Scientist: The target is a CoA-binding protein from Methylobacterium.

Target sequence: MSTYRFEALLTPRSVAVVGAGARAGSLGRAVFDKIRAGGFPGPVHPVHPQDAEADGVACVARIADLPAVPDLAVVASPPESIPGIVAEAGRAGVRAAILLTAGLGTEPDDPGPRAARIAREHGLRLLGPALSRRHLSEPTRHAQRA

Starting antibody Fv: VH: EVQLVESGGGLVQPGGSLRLSCAASEFTLSDYKMSWVRQAPGKGLEWVSVILSDGRTYYADSVKGRFTISRDNSKNTLYLQMNSLRAEDTGVYYCARLTQPDGGYWGQGTLVTVSS VL: DIQMTQSPSSLSASVGDRVTITCQASQDIYRYLNWYQQKPGKAPKLLIFDASRLQTGVPSRFSASGSGTDFTFTISSLQPEDIATYYCHQNVNHRSTFGQGTRLEIK

The two are predicted to dock like this:
């Protein structure tokens, strides 16, 4: 279980980029383009709630609609959408996700801490530059760090 | 435990209609893409239709224009409306959640017989 | 649509034998291929997903490999309870398809 989640981060066989749509300058589209240009050997799936394509590749609106559960979800969606996206990924069985979105906050009701709790409930390994170490700790350790 | 229960099968004459139902329990049906798969007597599995979590639908060429997949989220129930039925539509119809790794949930099937 | 061709259509083998079934896709499906087991009167049961990953609770004598268009399913030592029909299934897009099936019998 934890070994599989770690392998999904380090050597994913498939990647979903959530927030990758038609607008070439957006963070999600830029990440999608970079992964493909870097020669990733597996499929890279764009996920966007409204846009039909990312660089000619058809989008699905939700992770649950992909042909298979991706090994890794890379999320570049607005902060307010992040907890819902993490919940969808967890229900779908995604084992690892990277949050690229900034501004996730540190208060219990902010998107970062909410997403971290949801990921823990689903056994989803969650990483990202905007997450605090408190977000990523075991539930009982939160009180110890406060 | 996840359960899918089909109903609505039966004997119908060519050109007739049936509506199949699939009641889902222990999960929210609209959070997943859901499929119908059929199996003619003594034959293999044939995918029929899918409805995505966002509501888009797709159909096998053999049923397109005649069958309609839908769902009622308030009842957590998937449907297959089958019109203009033909003898070759005879078979067991399965409701399935096919997404992996937790995919592979199937109902027990409901028999549709199209015969004059 | 993507066509899935399974070989053989039927197979007889003895308990303890190694059994191999192949599946060929008409176009690249990456690793989006699953293997199902179906016993008479029952719904199909998922054995292997993503070409090679064993579903929880499935015995280790089952294995599979492949990517692209050519896929192989193996039972390393056939057991009496493995009598069934086996199907490959692709889901690379929303229009999934199954192979025609391989009926496995004990001699």
């Amino acid at each position: 279980m934890s070994t599989y989640r770690f392998e999904a981060l380090l050597t994913p066989r498939s990647v979903a980029v959530v927030g990758a749509g038609a607008r070439a300058g957006s963070l999600g589209r830029a990440v999608f383009d970079k992964i493909r240009a870097g020669g990733f050997p597996g499929p890279v799936h764009p996920v966007h709630p409204q846009d039909a394509e990312a660089d000619g590749v058809a989008c699905v609106a939700r992770i649950a609609d992909l042909p298979a559960v991706p090994d890794l979800a890379v999320v570049a969606s607005p902060p307010e959408s992040i907890p819902g996206i993490v919940a969808e990924a967890g229900r779908a069985g995604v084992r690892a996700a990277i949050l690229l979105t900034a501004g996730l906050g540190t208060e219990p009701d902010d998107p970062g801490p909410r997403a971290a709790r949801i990921a823990r409930e689903h056994g989803l390994r969650l990483l990202g530059p905007a997450l605090s170490r408190r977000h990523l700790s075991e539930p009982t350790r939160h009180a110890q760090r406060a | 435990e996840v359960q899918l229960v089909e109903s609505g099968g039966g004997l119908v004459q060519p050109g007739g209609s049936l509506r199949l139902s699939c009641a889902a329990s222990e999960f929210t049906l609209s959070d997943y893409k859901m499929s119908w798969v059929r199996q003619a007597p003594g034959k293999g599995l044939e995918w029929v239709s899918v409805i995505l979590s966002d509501g888009r639908t797709y159909y096998a060429d053999s049923v397109k224009g005649r069958f309609t997949i839908s769902r009622d989220n308030s009842k957590n129930t998937l449907y297959l409306q089958m019109n203009s039925l033909r003898a070759e539509d005879t078979g067991v119809y399965y409701c399935a959640r096919l997404t992996q790794p937790d995919g592979g949930y199937w109902g027990q099937g409901t028999l549709v017989t199209v015969s004059s | 649509d993507i066509q899935m061709t399974q070989s053989p259509s039927s197979l007889s083998a003895s308990v303890g034998d190694r059994v191999t079934i192949t599946c060929q896709a008409s176009q690249d499906i990456y690793r989006y291929l699953n293997w199902y087991q179906q016993k008479p009167g029952k719904a199909p049961k998922l054995l292997i997903f993503d070409a090679s990953r064993l579903q929880t609770g499935v015995p280790s004598r089952f294995s599979a490999s492949g990517s692209g268009t050519d896929f192989t399913f193996t039972i390393s030592s056939l057991q009496p309870e493995d009598i069934a029909t086996y199907y490959c299934h692709q889901n690379v897009n929303h229009r999934s398809t199954f192979g025609q099936g391989t009926r496995l019998e004990i001699k």

Colleague: All structures and binding effects here are computational predictions, not measurements.

Scientist: Numbering each chain sequentially, with H: for heavy, L: for light and no prefix for the target, take H:K33W+H:P101T. H:K33 rests against D65 and hydrogen-bonds to the backbone of D65 and L66, while H:P101 contacts V69. What is the expected effect on binding?

Colleague: It is expected to diminish greatly, and no reliable pose emerges. Tryptophan probably cannot replace lysine's charged reach to the backbone, though losing proline's rigidity may also matter.

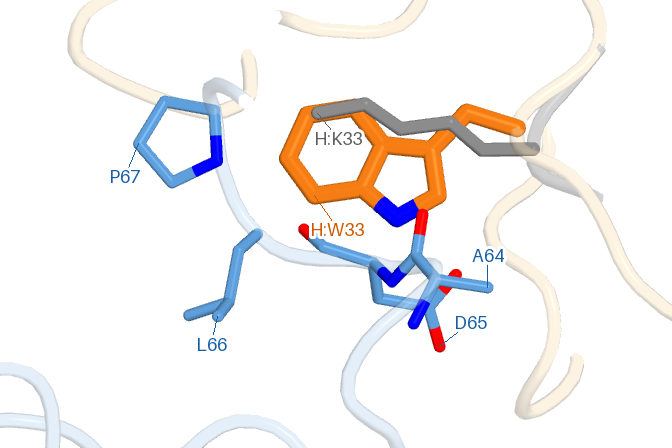
H:K33W overlaid on the parent pose near D65 and L66, with the old side chain gray, the new one orange and target residues blue. Dashes in these pictures mark polar contacts in a single prediction; the text follows the consensus of the predictions, so the two can differ.

Scientist: In H:S30N+H:Y32H+L:D50K, H:S30 grazes R62, H:Y32 hydrogen-bonds to the R91 backbone, and L:D50 makes a backbone hydrogen bond with R13. Will this mutant bind worse?

Colleague: Yes, far worse by prediction, with no trustworthy placement. Histidine may fall short of R91, and lysine adds positive charge near R13.

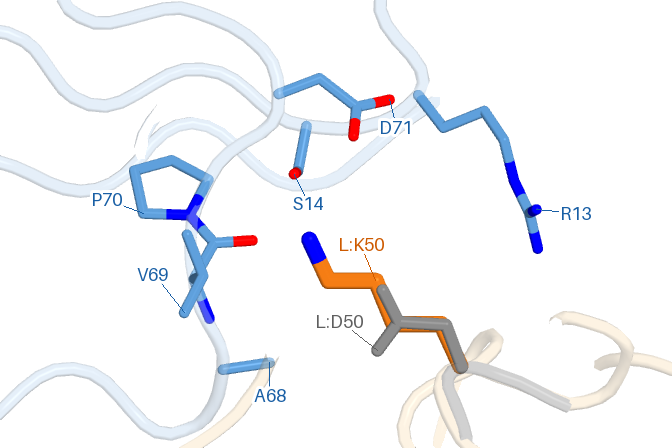
L:D50K overlaid on the parent pose near R13, V69 and D71.

Scientist: H:S30T+H:Y32S+H:S53E changes the same heavy-chain pair plus H:S53, which hydrogen-bonds to D65. Would it strengthen the grip?

Colleague: No, the predicted grip is much weaker and the pose uncertain. Glutamate could repel D65, and serine lacks tyrosine's reach.

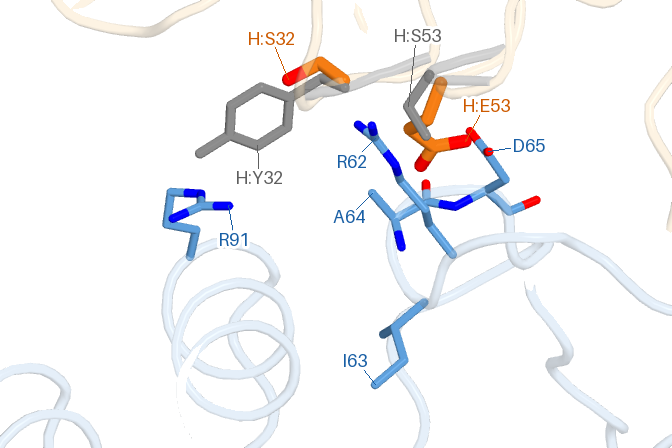
H:S53E and H:Y32S overlaid on the parent pose near D65 and R91.

Scientist: Take H:K33R+L:Y32T+L:S52V. H:K33 holds D65 and L66, and L:S52 brushes R13. L:Y32 lies against P43, H45, P67 and A68, hydrogen-bonding to H45. What should happen?

Colleague: Binding is expected to fall sharply, without a dependable pose. Threonine probably cannot cover the patch under the tyrosine ring, so arginine at H:33 cannot be judged separately.

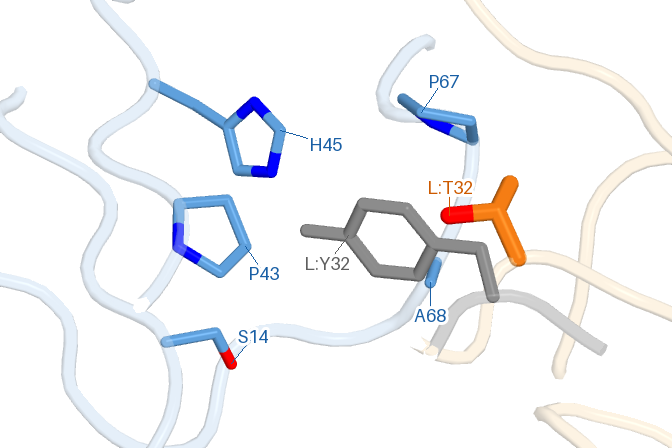
L:Y32T beside P43, H45, P67 and A68.

Scientist: In H:D54S+H:T99H+L:V92T, H:D54 touches A61 and sits near the like-charged D65. H:T99 skims V69, and L:V92 skims P67. Is binding going to be worse?

Colleague: No, it is predicted to be better, and this becomes the parent sequence. H:S54 makes a backbone hydrogen bond with D65, H:H99 settles against V69, and L:T92 still only skims P67. L:Y30 gains a bond to the R13 backbone, while H:S53 loses one to D65. Relieved repulsion and fuller packing are both plausible reasons.

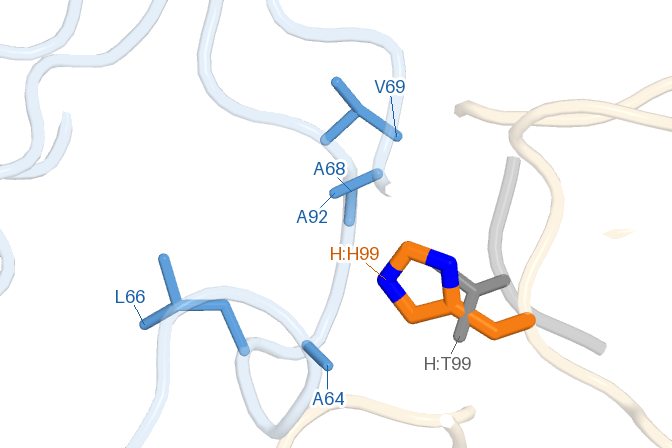
H:T99H near A68, V69 and A92.

Scientist: Would H:D31N+H:S53N+L:T92S tighten the hold? H:D31 forms a salt bridge with R91, H:S53 now hydrogen-bonds to R62 and through backbone to D65, and L:T92 is marginal at P67.

Colleague: No, the modelled hold is far looser, with no convincing pose. Neutral asparagine cannot keep the salt bridge, and the larger side chain at H:53 may fit poorly.

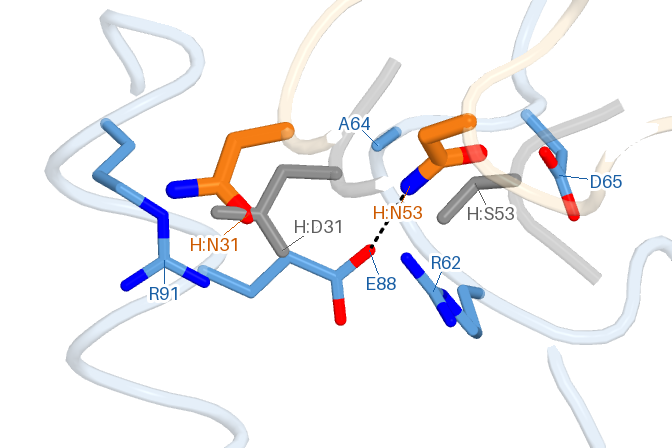
H:S53N and H:D31N near R62, D65 and R91.

Scientist: In H:L29I+L:D50Q, H:L29 has no lasting target contact, and L:D50 has its backbone bond with R13. What is the expected effect?

Colleague: Binding is expected to improve, and both edits join the parent sequence. L:Q50 lies against A68 and hydrogen-bonds to the V69 backbone, plausibly thanks to its longer reach and donor amide. H:I29 stays off the target, although an indirect contribution is possible.

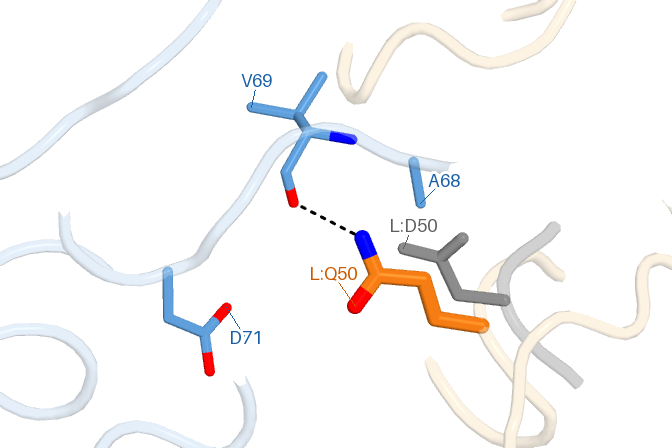
L:D50Q beside A68, V69 and D71.

Scientist: For H:K33W+L:T92D, H:K33 currently contacts D65 and bonds to the L66 backbone, while L:T92 brushes P67. Does this bind worse?

Colleague: Yes, much worse in the prediction, and no credible pose appears. Tryptophan at H:33 recurs with a different partner, which points toward the lysine's importance without isolating it.

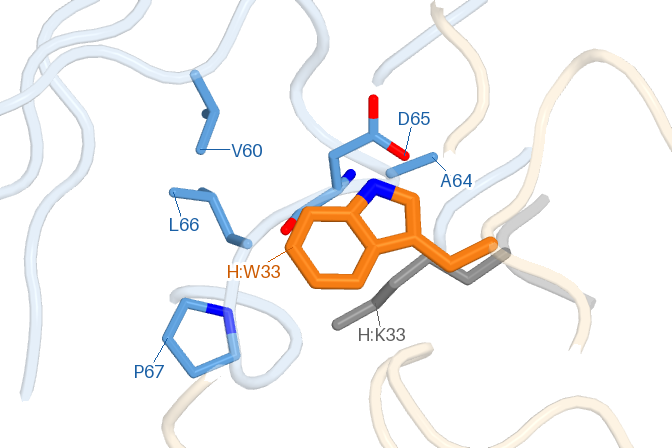
H:K33W overlaid on the parent pose near D65, L66 and P67.

Scientist: H:K33A+H:G103R changes that lysine and a glycine with no regular target contact. Would the grip strengthen?

Colleague: No, it is predicted to weaken greatly. H:A33 hardly reaches D65, while H:R103 contacts A92 and bonds to its backbone. H:S53 trades its R62 bond for one to D65, H:H99 meets D65, and H:Q100 bonds to the I63 backbone. However, H:D31 loses packing on R91 and H:S54 loses its D65 bond. The new contacts apparently cannot make up for the losses, including the lysine's.

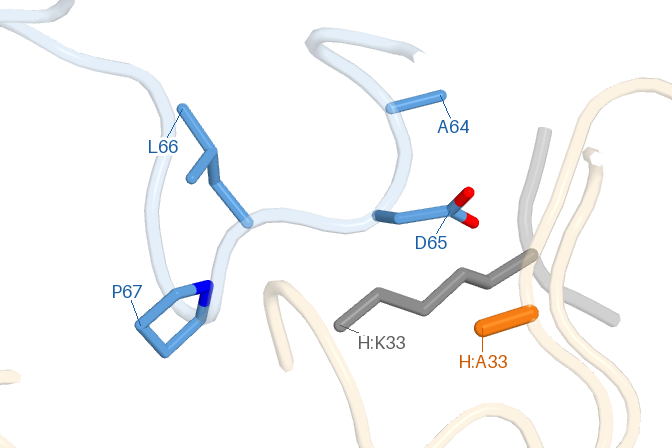
H:K33A near D65 and L66.

Scientist: Consider H:S30G+H:Y32S+L:S52V. H:S30 grazes R62, H:Y32 bonds to the R91 backbone, and L:S52 now hydrogen-bonds to R13. What do you expect?

Colleague: Weaker predicted binding. H:G30 still grazes R62, but H:S32 and L:V52 lose steady contact, presumably because serine is too short and valine lacks a hydroxyl. Bonds from H:S53 to R62, L:Q50 to V69 and L:R53 to Y4 also vanish, while H:K33 and H:S53 gain bonds to D65 and L:N91 to P67.

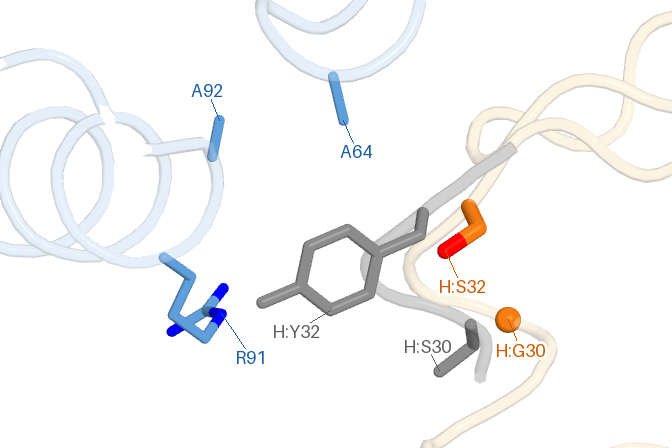
H:Y32S and H:S30G with A64, R91 and A92.

Scientist: In H:K33W+H:S54N+H:Q100M, H:K33 holds D65 and L66, H:S54 has its backbone bond with D65, and H:Q100 lightly touches V69 and A92. Is this mutant worse?

Colleague: Yes, it is computed to be far worse, with no settled pose. The bulky ring replacing lysine is again a suspect, leaving the other edits hard to judge.

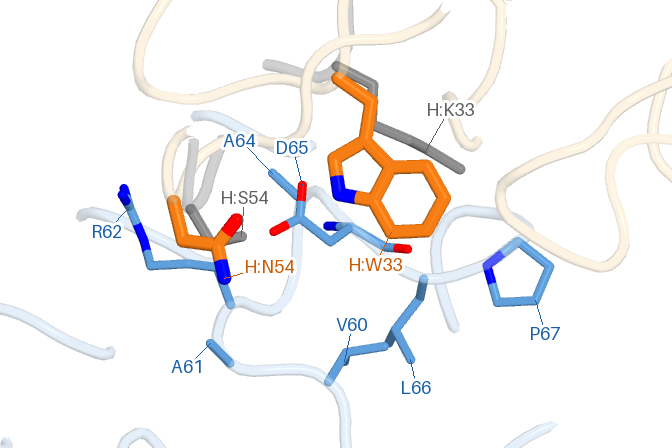
H:K33W and H:S54N overlaid on the parent pose near A61, D65 and L66.

Scientist: Would L:R31S+L:Y32R+L:N91T grip harder? L:R31 leans on R13 despite their like charges, L:Y32 covers the patch around H45 and P67, and L:N91 skims P67.

Colleague: No, the predicted grip is far weaker, and the placement is unreliable. A flexible, charged arginine is probably a poor substitute for a flat ring against prolines and histidine.

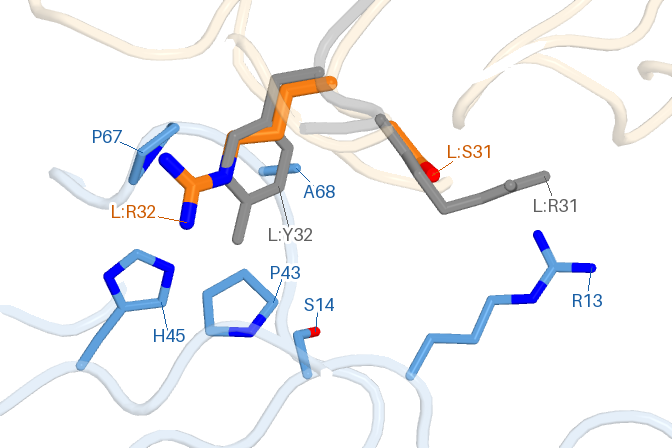
L:Y32R and L:R31S overlaid on the parent pose near R13, P43, H45 and P67.

Scientist: H:D31N+H:S54R+L:R31D alters the salt bridge to R91, the serine bonded to D65 and the arginine against R13. What is the expected effect?

Colleague: Binding is expected to drop steeply, with no dependable pose. Aspartate looks complementary to R13, but any benefit may be outweighed by losing the R91 salt bridge or putting arginine near R62.

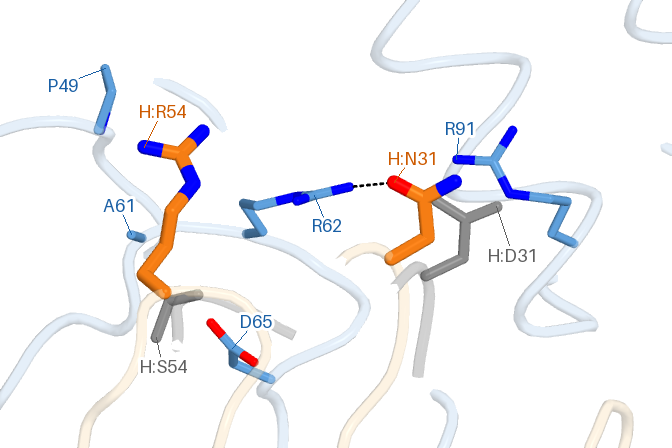
H:S54R and H:D31N near R62, D65 and R91.

Scientist: In L:R31S+L:S52F+L:R53N, all the old residues touch R13, L:S52 by a hydrogen bond. L:R53 also rests on and hydrogen-bonds to Y4, and forms a salt bridge with D71. Will binding be worse?

Colleague: Yes, it is predicted to be worse. L:F52 lies against R13, but L:S31 loses contact, L:N53 only brushes R13, and L:Q50 loses its V69 bond. The links to Y4 and D71 seem worth more than relief from like charges.

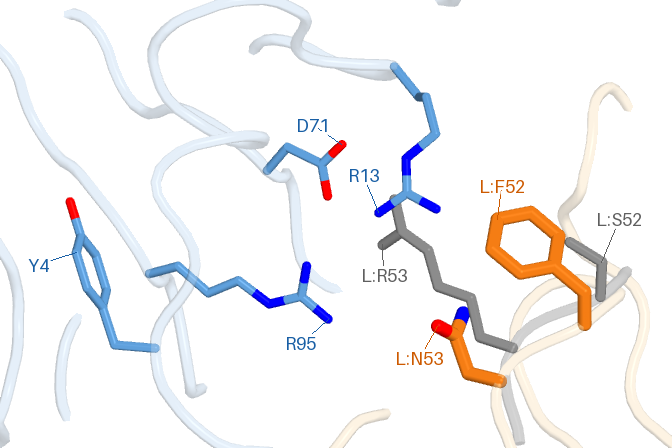
L:R53N and L:S52F near Y4, R13 and D71.

Scientist: Would L:R31Y+L:S96L strengthen the hold? L:R31 sits against R13, and L:S96 has no persistent target contact.

Colleague: No, the modelled hold is much weaker. L:Y31 contacts R13 and S14, hydrogen-bonding to S14. H:K33 bonds to the P67 backbone, L:Q50 bonds to R13 and L:H94 meets P67, while L:L96 stays off the target. But L:Y32 loses packing on H45 and P67, and H:P101 leaves V69. Either edit might be displacing that central packing.

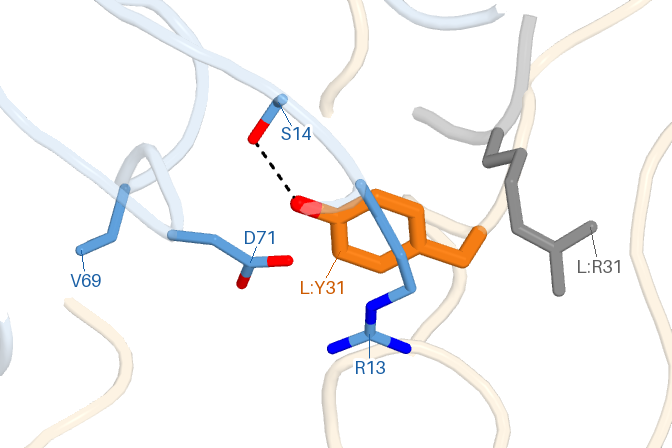
L:R31Y beside R13 and S14.

Scientist: Take H:K33Y+H:Q100M+H:P101I. H:K33 holds D65 and L66, H:Q100 grazes V69 and A92, and H:P101 rests on V69. What should happen?

Colleague: Binding is expected to diminish greatly, and no reliable pose results. Tyrosine lacks lysine's charge, and replacing proline may reshape CDR-H3.

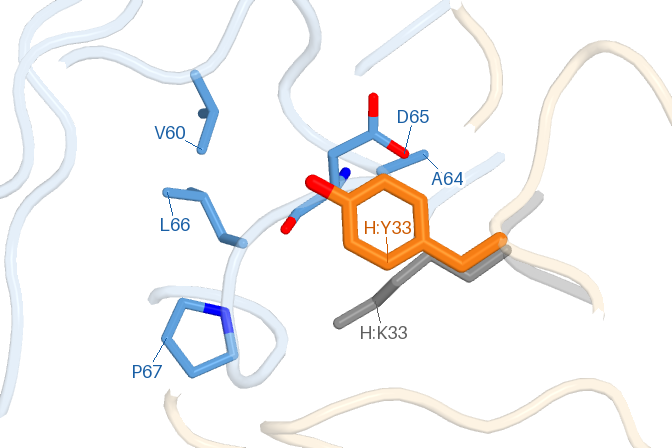
H:K33Y overlaid on the parent pose near D65 and L66.

Scientist: In H:D31S+L:Y30N, H:D31 contacts R91 and forms the salt bridge, while L:Y30 lies on P43. Does this mutant bind worse?

Colleague: Yes, far worse by prediction. H:S31 hydrogen-bonds to R91, L:N30 still touches P43, and H:S53 swaps its R62 bond for one to D65. These modest changes do not fully explain so large a drop, though losing the charge pair and an aromatic ring may contribute.

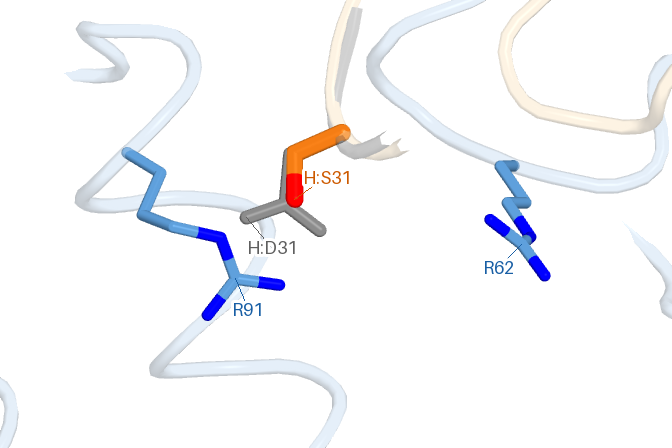
H:D31S near R62 and R91.

Scientist: Which design is best overall?

Colleague: The parent sequence carrying H:L29I+H:D54S+H:T99H+L:D50Q+L:V92T. It is predicted to bind far better than the start, with moderate confidence in the interface.

Final sequence: VH: EVQLVESGGGLVQPGGSLRLSCAASEFTISDYKMSWVRQAPGKGLEWVSVILSSGRTYYADSVKGRFTISRDNSKNTLYLQMNSLRAEDTGVYYCARLHQPDGGYWGQGTLVTVSS VL: DIQMTQSPSSLSASVGDRVTITCQASQDIYRYLNWYQQKPGKAPKLLIFQASRLQTGVPSRFSASGSGTDFTFTISSLQPEDIATYYCHQNTNHRSTFGQGTRLEIK

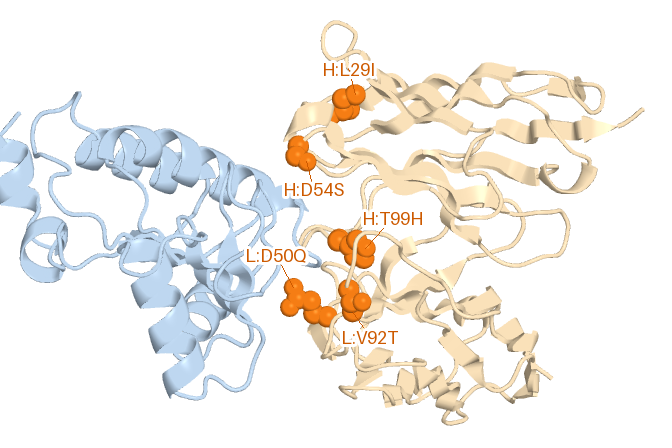
The final complex, with the target pale blue, the binder pale orange and side chains that differ from the start as orange spheres.

Scientist: What does this target want from a binder?

Colleague: On the heavy chain, the predictions favor an acid at H:31 paired with R91, tyrosine at H:32 reaching the R91 backbone, and lysine at H:33 against D65 and L66. They favor small, neutral hydroxyl side chains at H:53 and H:54 near R62 and D65, and proline at H:101 on V69.

On the light chain, they favor tyrosines at L:30 and L:32 over the patch around P43, H45 and P67, and a neutral amide at L:50 reaching the V69 backbone. Serine at L:52 bonds to R13, and arginine at L:53 links Y4 and D71.

They argue against acids beside D65, aromatics or alanine at H:33, removing the charge at H:31, and replacing either chain's Y32. New contacts do not appear to repay disturbing these anchors. Since every mutant combines edits, each single-position preference remains an inference.